The surface covered by the binder centred on an exposed β-strand of the target, flanked by loops and a short helix that mixed hydrophobic side chains with lysines and aspartates. The target was a voltage-gated potassium channel from Thalassobacillus, of which the sequence below may represent a single domain, and the binder was a 125-residue nanobody. All structures and binding effects described here were predicted by computation, and none was measured.

Target sequence: MENHHIIIGWNKCSKQLIQKIRDNGKKEGIILIDDSLKFIPDELPKDVSFIKGNAYNPDVLVKADIKHAKIVMITSDPAKREEEADHQSIMFTVAAKAANPNVRVITEILTRKQAENAKRVGASTIIQSSELLGGLMYNTLNYHSAQKNKI

Starting nanobody sequence: QVQLQESGGGLVQAGGSLRLSCAASGHTFSILIMGWFRQAPGKEREFVGAISTIGGSTSYADSVKDRFTISRDNAKNTVYLEMNNLKPEDTAVYYCAASRSLYDDVLEPEEVDYWGQGTQVTVSS

The predicted pose of the binder on its target:
């Protein structure tokens, strides 16, 4: 089965992403790449494969068959400071595009400063998660204003 | 939930060639790491080789390197072991193996999630 998904990093974001893909009946193959875990996580669905390694390493990407991947989804490393997490995510974007120039890359970026760099190195979609969260929290101020006339 | 069925074993003269097949049933064959192990009489099961996901990388035991080739056909859910220049020392039951995980280049028996039933290969001198 070609056109599988590669997800980089095991964390709450990628766990929810995998769950949502499966909850919506999507059957595409999923390969998780993570270097922080000693073993495959118990919570990983049985139909998802795990490759231990650093996604900047070309050999790891070859093991995940990036040449035939449809999408690479790069999540931020929650164990790193924002700047370091963004540098890593940009390097993963570079590695993915170098291994398969046609692959779509979705990259989570924590700082506004690095969003343009992710685009320059080939991210197809940039998720500025801190900005999105802040915007959603701000919207509760407007939601409460709209709710003030409810009985 | 994955079942593995080997075929293609048999008797062959030393220096000959043989191709083993392993048909997989169940879900998501293309993302599984596939491998071959063998067990000679009185010996422990030993790694022969592995192929990672879809058109992924291969690895081989030193004793079979350059003589054995692993390939996979994801359309047929089948992995192959092409064995050339066979030696009497290659006589063994050959097992197909599948794993959801890969930690390094060699697949350890403890990492295997699914085993085939085995097929006998006998190499006469």
């Amino acid at each position: 089965m070609e056109n599988h998904h590669i997800i980089i990093g095991w964390n709450k974001c990628s766990k929810q992403l995998i769950q949502k893909i499966r909850d919506n009946g999507k059957k595409e193959g999923i390969i998780l790449i993570d270097d922080s875990l000693k073993f495959i996580p118990d919570e990983l669905p049985k139909d998802v494969s795990f490759i231990k390694g650093n996604a900047y390493n070309p050999d790891v990407l070859v093991k995940a068959d990036i040449k035939h991947a449809k999408i690479v989804m790069i999540t931020s490393d929650p164990a790193k400071r924002e700047e370091e997490a963004d540098h890593q995510s940009i390097m993963f974007t570079v590695a993915a595009k170098a291994a398969n120039p046609n692959v779509r890359v979705i990259t989570e970026i924590l700082t506004r400063k690095q969003a343009e760099n992710a685009k320059r190195v080939g991210a197809s979609t940039i998720i500025q998660s801190s900005e999105l969260l802040g915007g959603l929290m701000y919207n509760t101020l407007n939601y409460h204003s709209a709710q003030k006339n409810k009985i | 939930q994955v079942q593995l069925q080997e075929s293609g074993g048999g008797l062959v003269q030393a220096g000959g060639s043989l191709r083993l097949s392993c048909a997989a049933s169940g879900h998501t064959f293309s993302i599984l790491i596939m491998g071959w192990f063998r067990q000679a009489p009185g010996k422990e099961r030993e790694f022969v080789g592995a192929i990672s996901t879809i058109g992924g990388s291969t690895s081989y035991a030193d004793s079979v390197k350059d003589r054995f080739t692993i390939s996979r056909d994801n359309a047929k859910n089948t992995v192959y072991l092409e064995m050339n220049n066979l030696k009497p020392e290659d006589t063994a039951v050959y097992y197909c193996a599948a794993s959801r995980s890969l930690y390094d280049d060699v697949l350890e028996p403890e990492e295997v999630d699914y085993w085939g039933q085995g097929t006998q290969v006998t190499v006469s001198s």

Residues are numbered sequentially along each chain, without an antibody numbering scheme. In the starting model, the nanobody's CDR3 loop ran alongside the target strand at Phe50 and Lys52, CDR1 lay near target Asp47 and Ser49, and CDR2 met the helix at Val62 and Lys63. Each trial was compared with the baseline, the best design up to that point. Swaps always refer to binder residues.

## Trial 1: Leu102→Met

The binder was modified by Leu102→Met in CDR3, and its predicted affinity fell. Leu102 had formed backbone hydrogen bonds with target Phe50 and Lys52 while its side chain rested against Lys63. The variant could not be placed confidently on the target. Methionine can make the same backbone bonds, so its longer, more flexible side chain may have fitted less well.

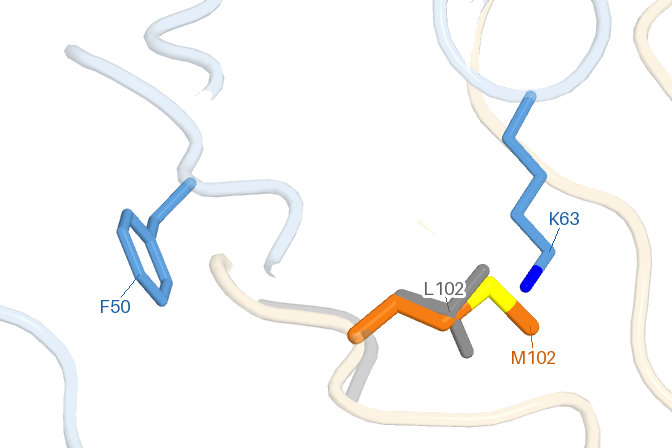
Leu102→Met near target Phe50 and Lys63, with the old side chain in gray, the new one in orange and target residues in blue. In every panel, a dashed line is a polar contact in that particular model; the discussion ignores those that don't recur across predictions.

## Trial 2: Ser30→Thr + Ser52→Asn + Arg100→Leu

For the Ser30→Thr + Ser52→Asn + Arg100→Leu variant, binding was expected to be far weaker than the baseline's. Ser30 in CDR1 had no consistent contact, while Ser52 in CDR2 touched target Lys63 and hydrogen-bonded to its backbone. Arg100 in CDR3 lay against Ile40 and Lys46 and bonded to the backbone of Pro45, Lys46, Val48 and Phe50.

No reliable binding arrangement emerged. Leucine would remove the like-charge pairing with Lys46, but it has no side-chain donors for backbone carbonyls. That loss was a plausible cause, although the swaps were not separated.

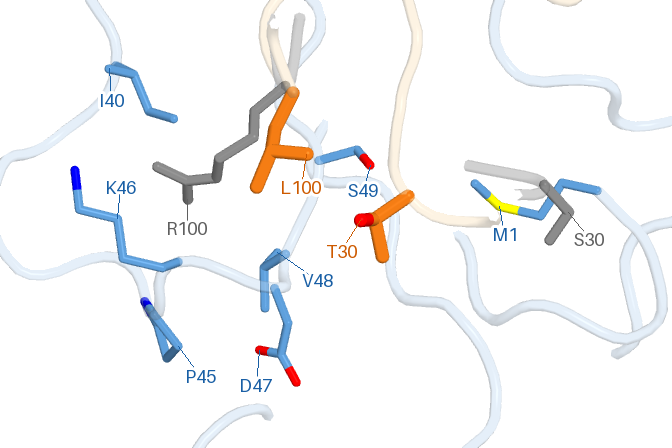
Arg100→Leu and Ser30→Thr, with target Met1, Ile40 and Pro45 through Ser49.

## Trial 3: Thr53→Tyr

Per the model, Thr53→Tyr probably impaired recognition of the target. This CDR2 threonine had touched target Ile31 and hydrogen-bonded to the backbone of Lys63. The variant's position on the target was uncertain, possibly because the bulky ring did not fit a space suited to a small polar residue.

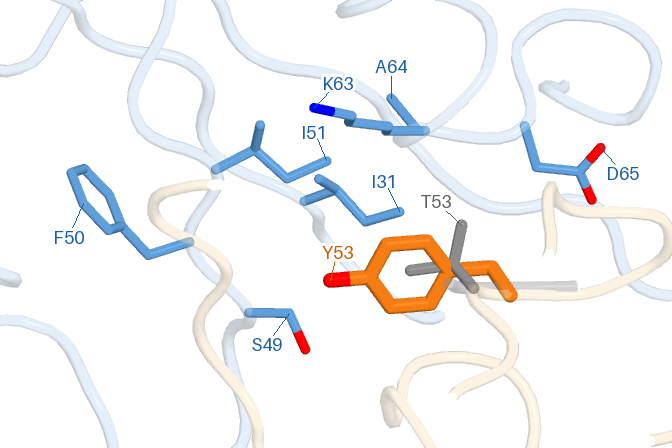
Thr53→Tyr among target Ile31, Ser49 through Ile51, and Lys63 through Asp65.

## Trial 4: Leu102→Tyr

With Leu102→Tyr in place, the binder was predicted to hold the target more loosely. The model no longer gave a dependable counterpart to leucine's backbone pairing with target Phe50 and Lys52 or its contact with Lys63. Together with the methionine result, this suggested that the site disfavoured side chains reaching farther than leucine.

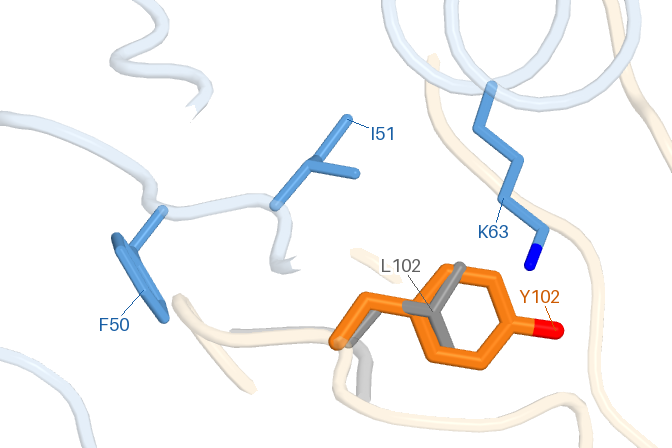
Leu102→Tyr beside target Phe50, Ile51 and Lys63.

## Trial 5: Ser30→Ile

Against the baseline, Ser30→Ile was computed to bind far more strongly. Whereas serine had made no lasting contact, isoleucine nestled against target Met1, His4, Gly29 and Ile31, and its backbone hydrogen-bonded to Ser49.

The binder also shifted. Its Phe29 reached target Asp47 and its Leu32 met Ser49 and Ile51, while its Ile31 gave up a backbone bond to Ser49 and its Ile54 left His4. The hydrophobic side chain appeared to reseat CDR1, so the benefit probably extended beyond its own contacts. This variant became the baseline.

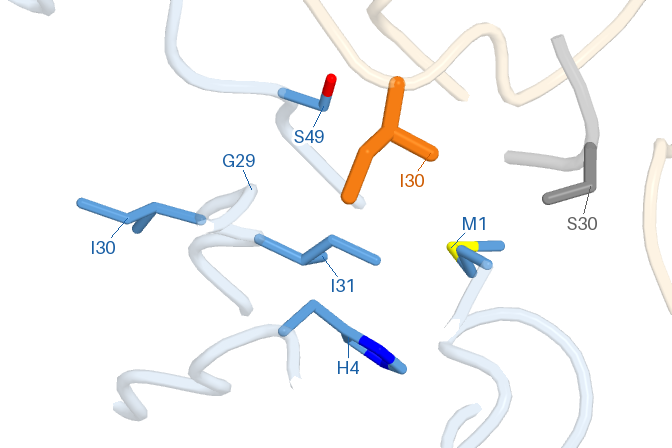
Ser30→Ile, with the old binder laid onto the new pose, near target Met1, His4, Gly29, Ile30, Ile31 and Ser49.

## Trial 6: Ile30→Ser + Ser101→Gly + Tyr103→Val

When Ile30→Ser + Ser101→Gly + Tyr103→Val was applied, predicted binding weakened greatly, and no trustworthy complex was obtained. The first swap undid the preceding gain. In CDR3, Ser101 had touched target Ile40 and Phe50, and Tyr103 had lain against Phe39, Phe50 and Lys52 while hydrogen-bonding to the Ile40 backbone. Glycine adds flexibility and valine offers neither ring nor hydroxyl, so any of the swaps could have contributed.

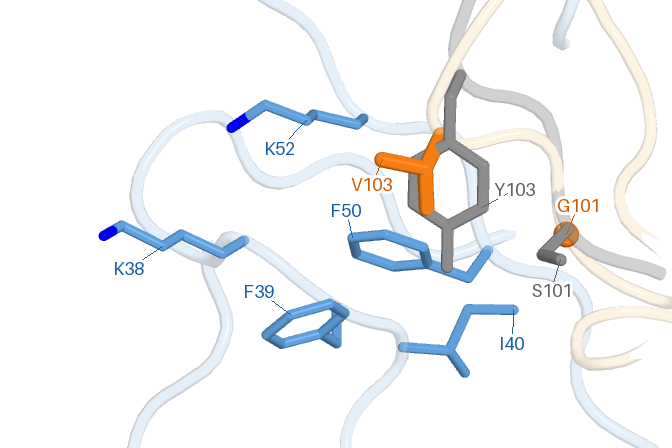
Tyr103→Val and Ser101→Gly, with target Lys38, Phe39, Ile40, Phe50 and Lys52.

## Trial 7: Tyr103→Ile

Tyr103→Ile was introduced on its own, and computed affinity dropped. Isoleucine kept the contacts with target Phe50 and Lys52 but lost Phe39 and the hydrogen bond to Ile40. Hydrophobicity alone therefore seemed insufficient at a site where tyrosine also supplied reach and a polar tip.

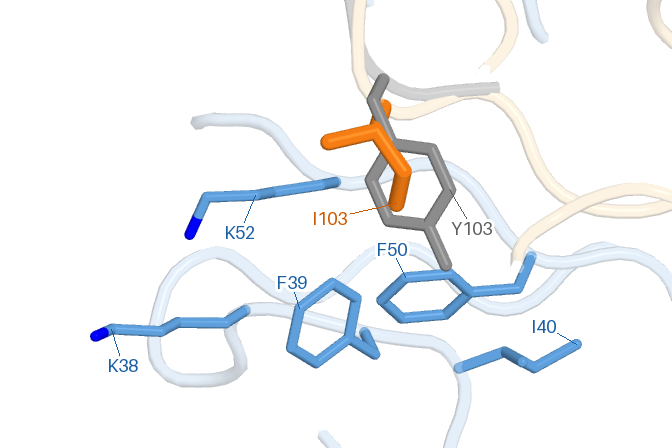
Tyr103→Ile facing target Lys38, Phe39, Ile40, Phe50 and Lys52.

## Trial 8: Thr28→Ser

For the Thr28→Ser variant, expected binding was on par with the baseline's. Both residues only grazed target Asp47 from CDR1, so threonine's extra methyl group probably contributed little. The baseline kept Thr28.

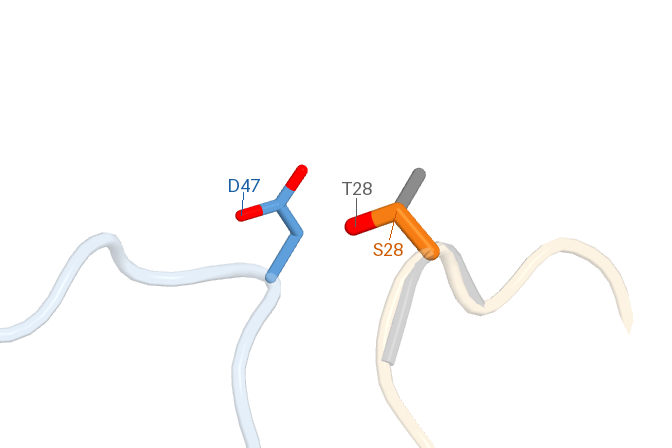
Thr28→Ser next to target Asp47.

## Trial 9: Ile54→Ser

According to the model, Ile54→Ser probably impaired recognition severely. From CDR2, isoleucine had contacted target Met1, Val62 and Asp65, whereas serine retained only Asp65, to which it added a hydrogen bond.

The binder moved as well. Its Ile31 took up contacts with target Gly29, Ile31 and Ser49, while its Ile30 left Met1 and His4 and its Phe29 left Asp47. In this setting, the new polar bond apparently did not offset the lost packing and the displacement of CDR1.

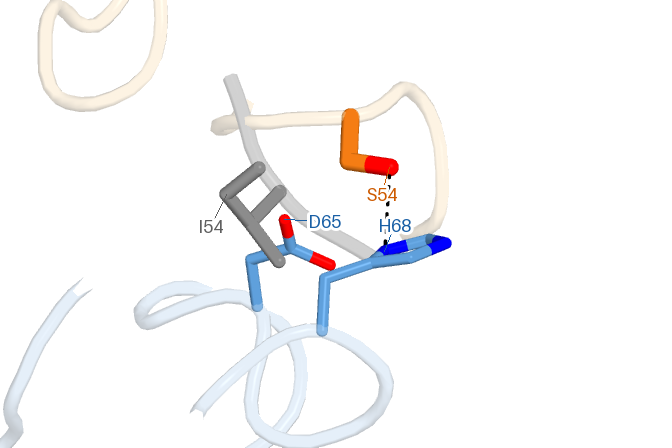
Ile54→Ser, with the old binder laid onto the new pose, near target Asp65 and His68.

## Trial 10: Tyr103→Leu

Once Tyr103→Leu was made, the binder was predicted to bind far more loosely. Leucine touched only target Phe50, giving up Phe39, Lys52 and the bond to Ile40. In CDR1, binder Ile30 also exchanged Met1, His4 and Gly29 for Asp47. These wider losses may explain why leucine fared worse than isoleucine at position 103.

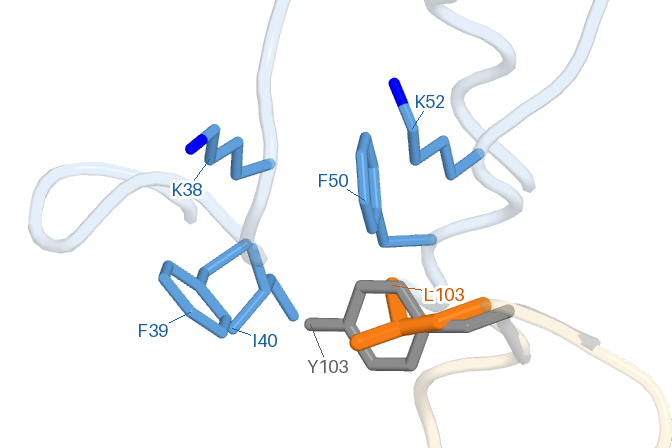
Tyr103→Leu with target Lys38, Phe39, Ile40, Phe50 and Lys52.

## Trial 11: Ile54→Ser + Leu102→Ile + Glu110→Arg

Compared with the baseline, Ile54→Ser + Leu102→Ile + Glu110→Arg gave stronger predicted binding. Ser54 lost target Met1 but stayed against Asp65 and now hydrogen-bonded to the backbone of Val62. Ile102 preserved leucine's backbone pairing and its Lys63 contact. In CDR3, where Glu110 had no stable partner, Arg110 reached Phe39, whose aromatic ring could suit a flat, positively charged group.

In CDR1, Ile30 moved from target Met1 and His4 to Asp47, which Phe29 left, and Leu32 gained target Ile31. No single swap could be credited. Since Ile54→Ser alone had been strongly unfavourable, its effect may have depended on the other changes. All three swaps were carried forward.

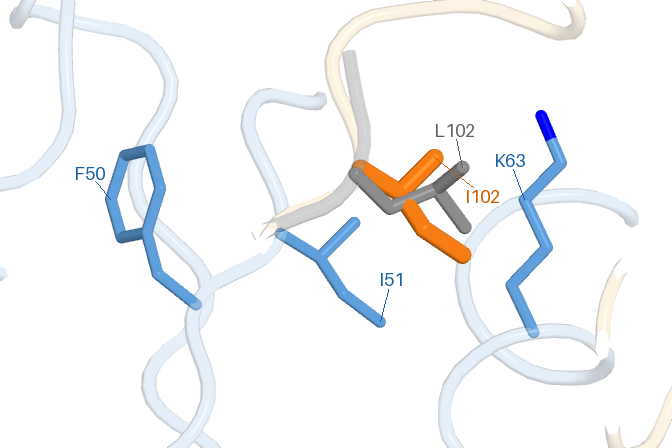
Leu102→Ile beside target Phe50, Ile51 and Lys63.

## Trial 12: Ser101→Leu

When Ser101→Leu was applied, modelled binding weakened sharply. In this baseline, serine touched only target Phe50. Leucine added Ile40, but the binder changed position. Its Phe29 picked up target Arg22, Lys27 and Asp47, while Ile30 lost its backbone bond to Ser49 and Leu32 lost target Ile31 and Ser49. The larger side chain may have acted as a wedge, gaining local contact at the expense of CDR1's seating.

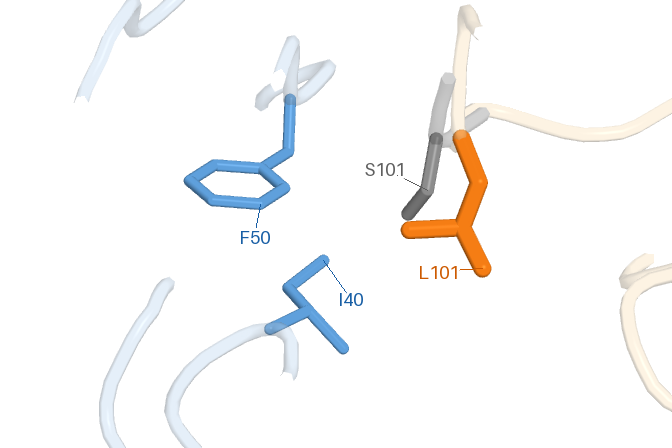
Ser101→Leu against target Ile40 and Phe50.

## Trial 13: Tyr103→Glu

The binder was altered by Tyr103→Glu, and its predicted affinity fell steeply. The model could not settle on a placement for this variant. Although target Lys52 offered a nearby positive charge, a carboxylate was probably a poor substitute for a ring lying against Phe39 and Phe50, and it could not donate a hydrogen bond to the Ile40 backbone.

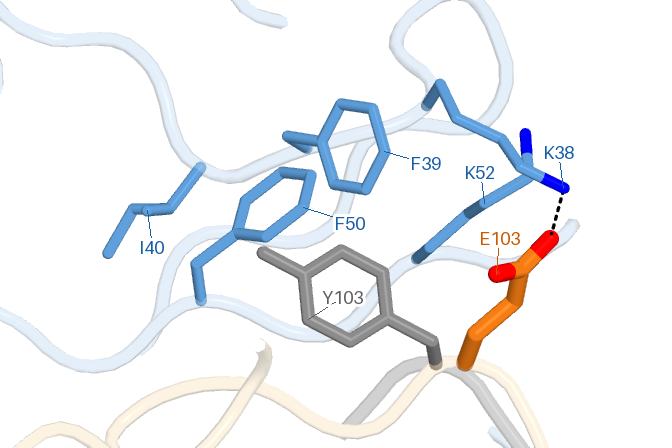
Tyr103→Glu near target Lys38, Phe39, Ile40, Phe50 and Lys52.

## Trial 14: Ile30→Phe + Arg100→Ile + Ser101→Tyr

For the Ile30→Phe + Arg100→Ile + Ser101→Tyr variant, binding was expected to be much weaker than the baseline's, and the modelled complex was unreliable. Ile30 had contacted target Asp47 and Ser49, Ser101 had touched Phe50, and Arg100 had lain along Ile40 and Lys46 while bonding to the backbone of Pro45, Val48 and Phe50. Loss of arginine's donors and crowding by the new rings were both plausible causes, but they could not be told apart.

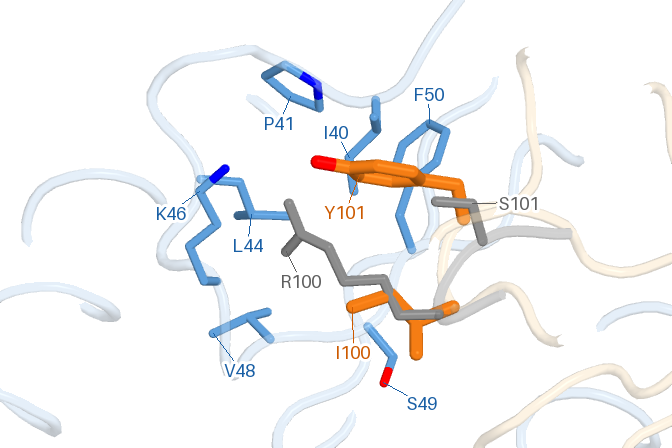
Arg100→Ile and Ser101→Tyr, with the variant laid onto the earlier design's pose, near target Ile40, Pro41, Leu44, Lys46 and Val48 through Phe50.

## Trial 15: Ser52→Val

Per the model, Ser52→Val probably enhanced recognition of the target. Ser52 had bonded to target Lys63 in the starting design but had no steady partner in this baseline. Valine restored contact with Lys63, presumably along the hydrocarbon part of its side chain, although binder Leu32 lost target Ile31. The swap was kept.

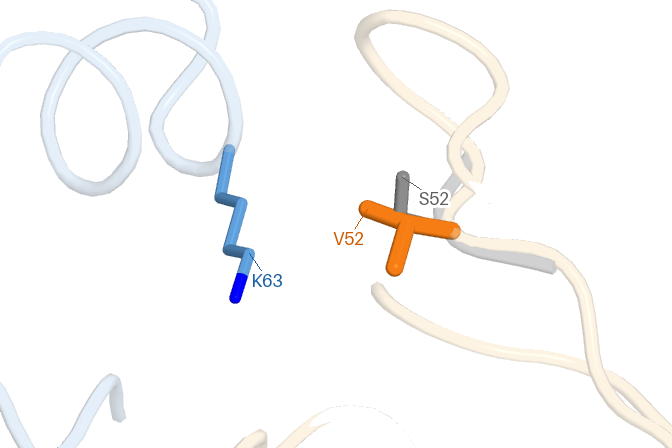
Ser52→Val next to target Lys63.

## Resulting design and target preferences

The best design carried Ser30→Ile + Ser52→Val + Ile54→Ser + Leu102→Ile + Glu110→Arg. It was predicted to bind far better than the starting nanobody, with a confidently modelled interface.

Final nanobody sequence: QVQLQESGGGLVQAGGSLRLSCAASGHTFIILIMGWFRQAPGKEREFVGAIVTSGGSTSYADSVKDRFTISRDNAKNTVYLEMNNLKPEDTAVYYCAASRSIYDDVLEPREVDYWGQGTQVTVSS

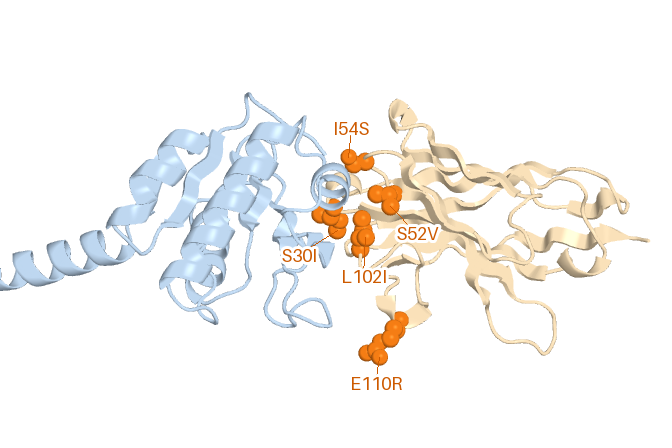
The whole final complex, with the target in pale blue, the binder in pale orange and side chains that differ from the start as orange spheres.

The predictions favoured a CDR3 paired backbone to backbone with the target strand at Phe50 and Lys52. Along it, they preferred a small residue at binder position 101 and a compact, branched aliphatic one at 102. Tyrosine at 103 outperformed every replacement tried, covering target Phe39, Phe50 and Lys52 while bonding to Ile40. Arg100 tied down the target loop at Pro45 and Val48, although it was only ever replaced alongside other swaps. Asp105, never varied, formed a salt bridge with target Lys63.

Around this core, the models favoured isoleucine at binder position 30, with CDR1 seated on target Ser49, and valine at 52 against Lys63. Ser54 near target Val62 and Arg110 against Phe39 were supported only in combination with Ile102. The changes to avoid, by these predictions, were added bulk at 53 or 101, longer side chains at 102, an aliphatic or acidic residue at 103, and serine at 54 on its own.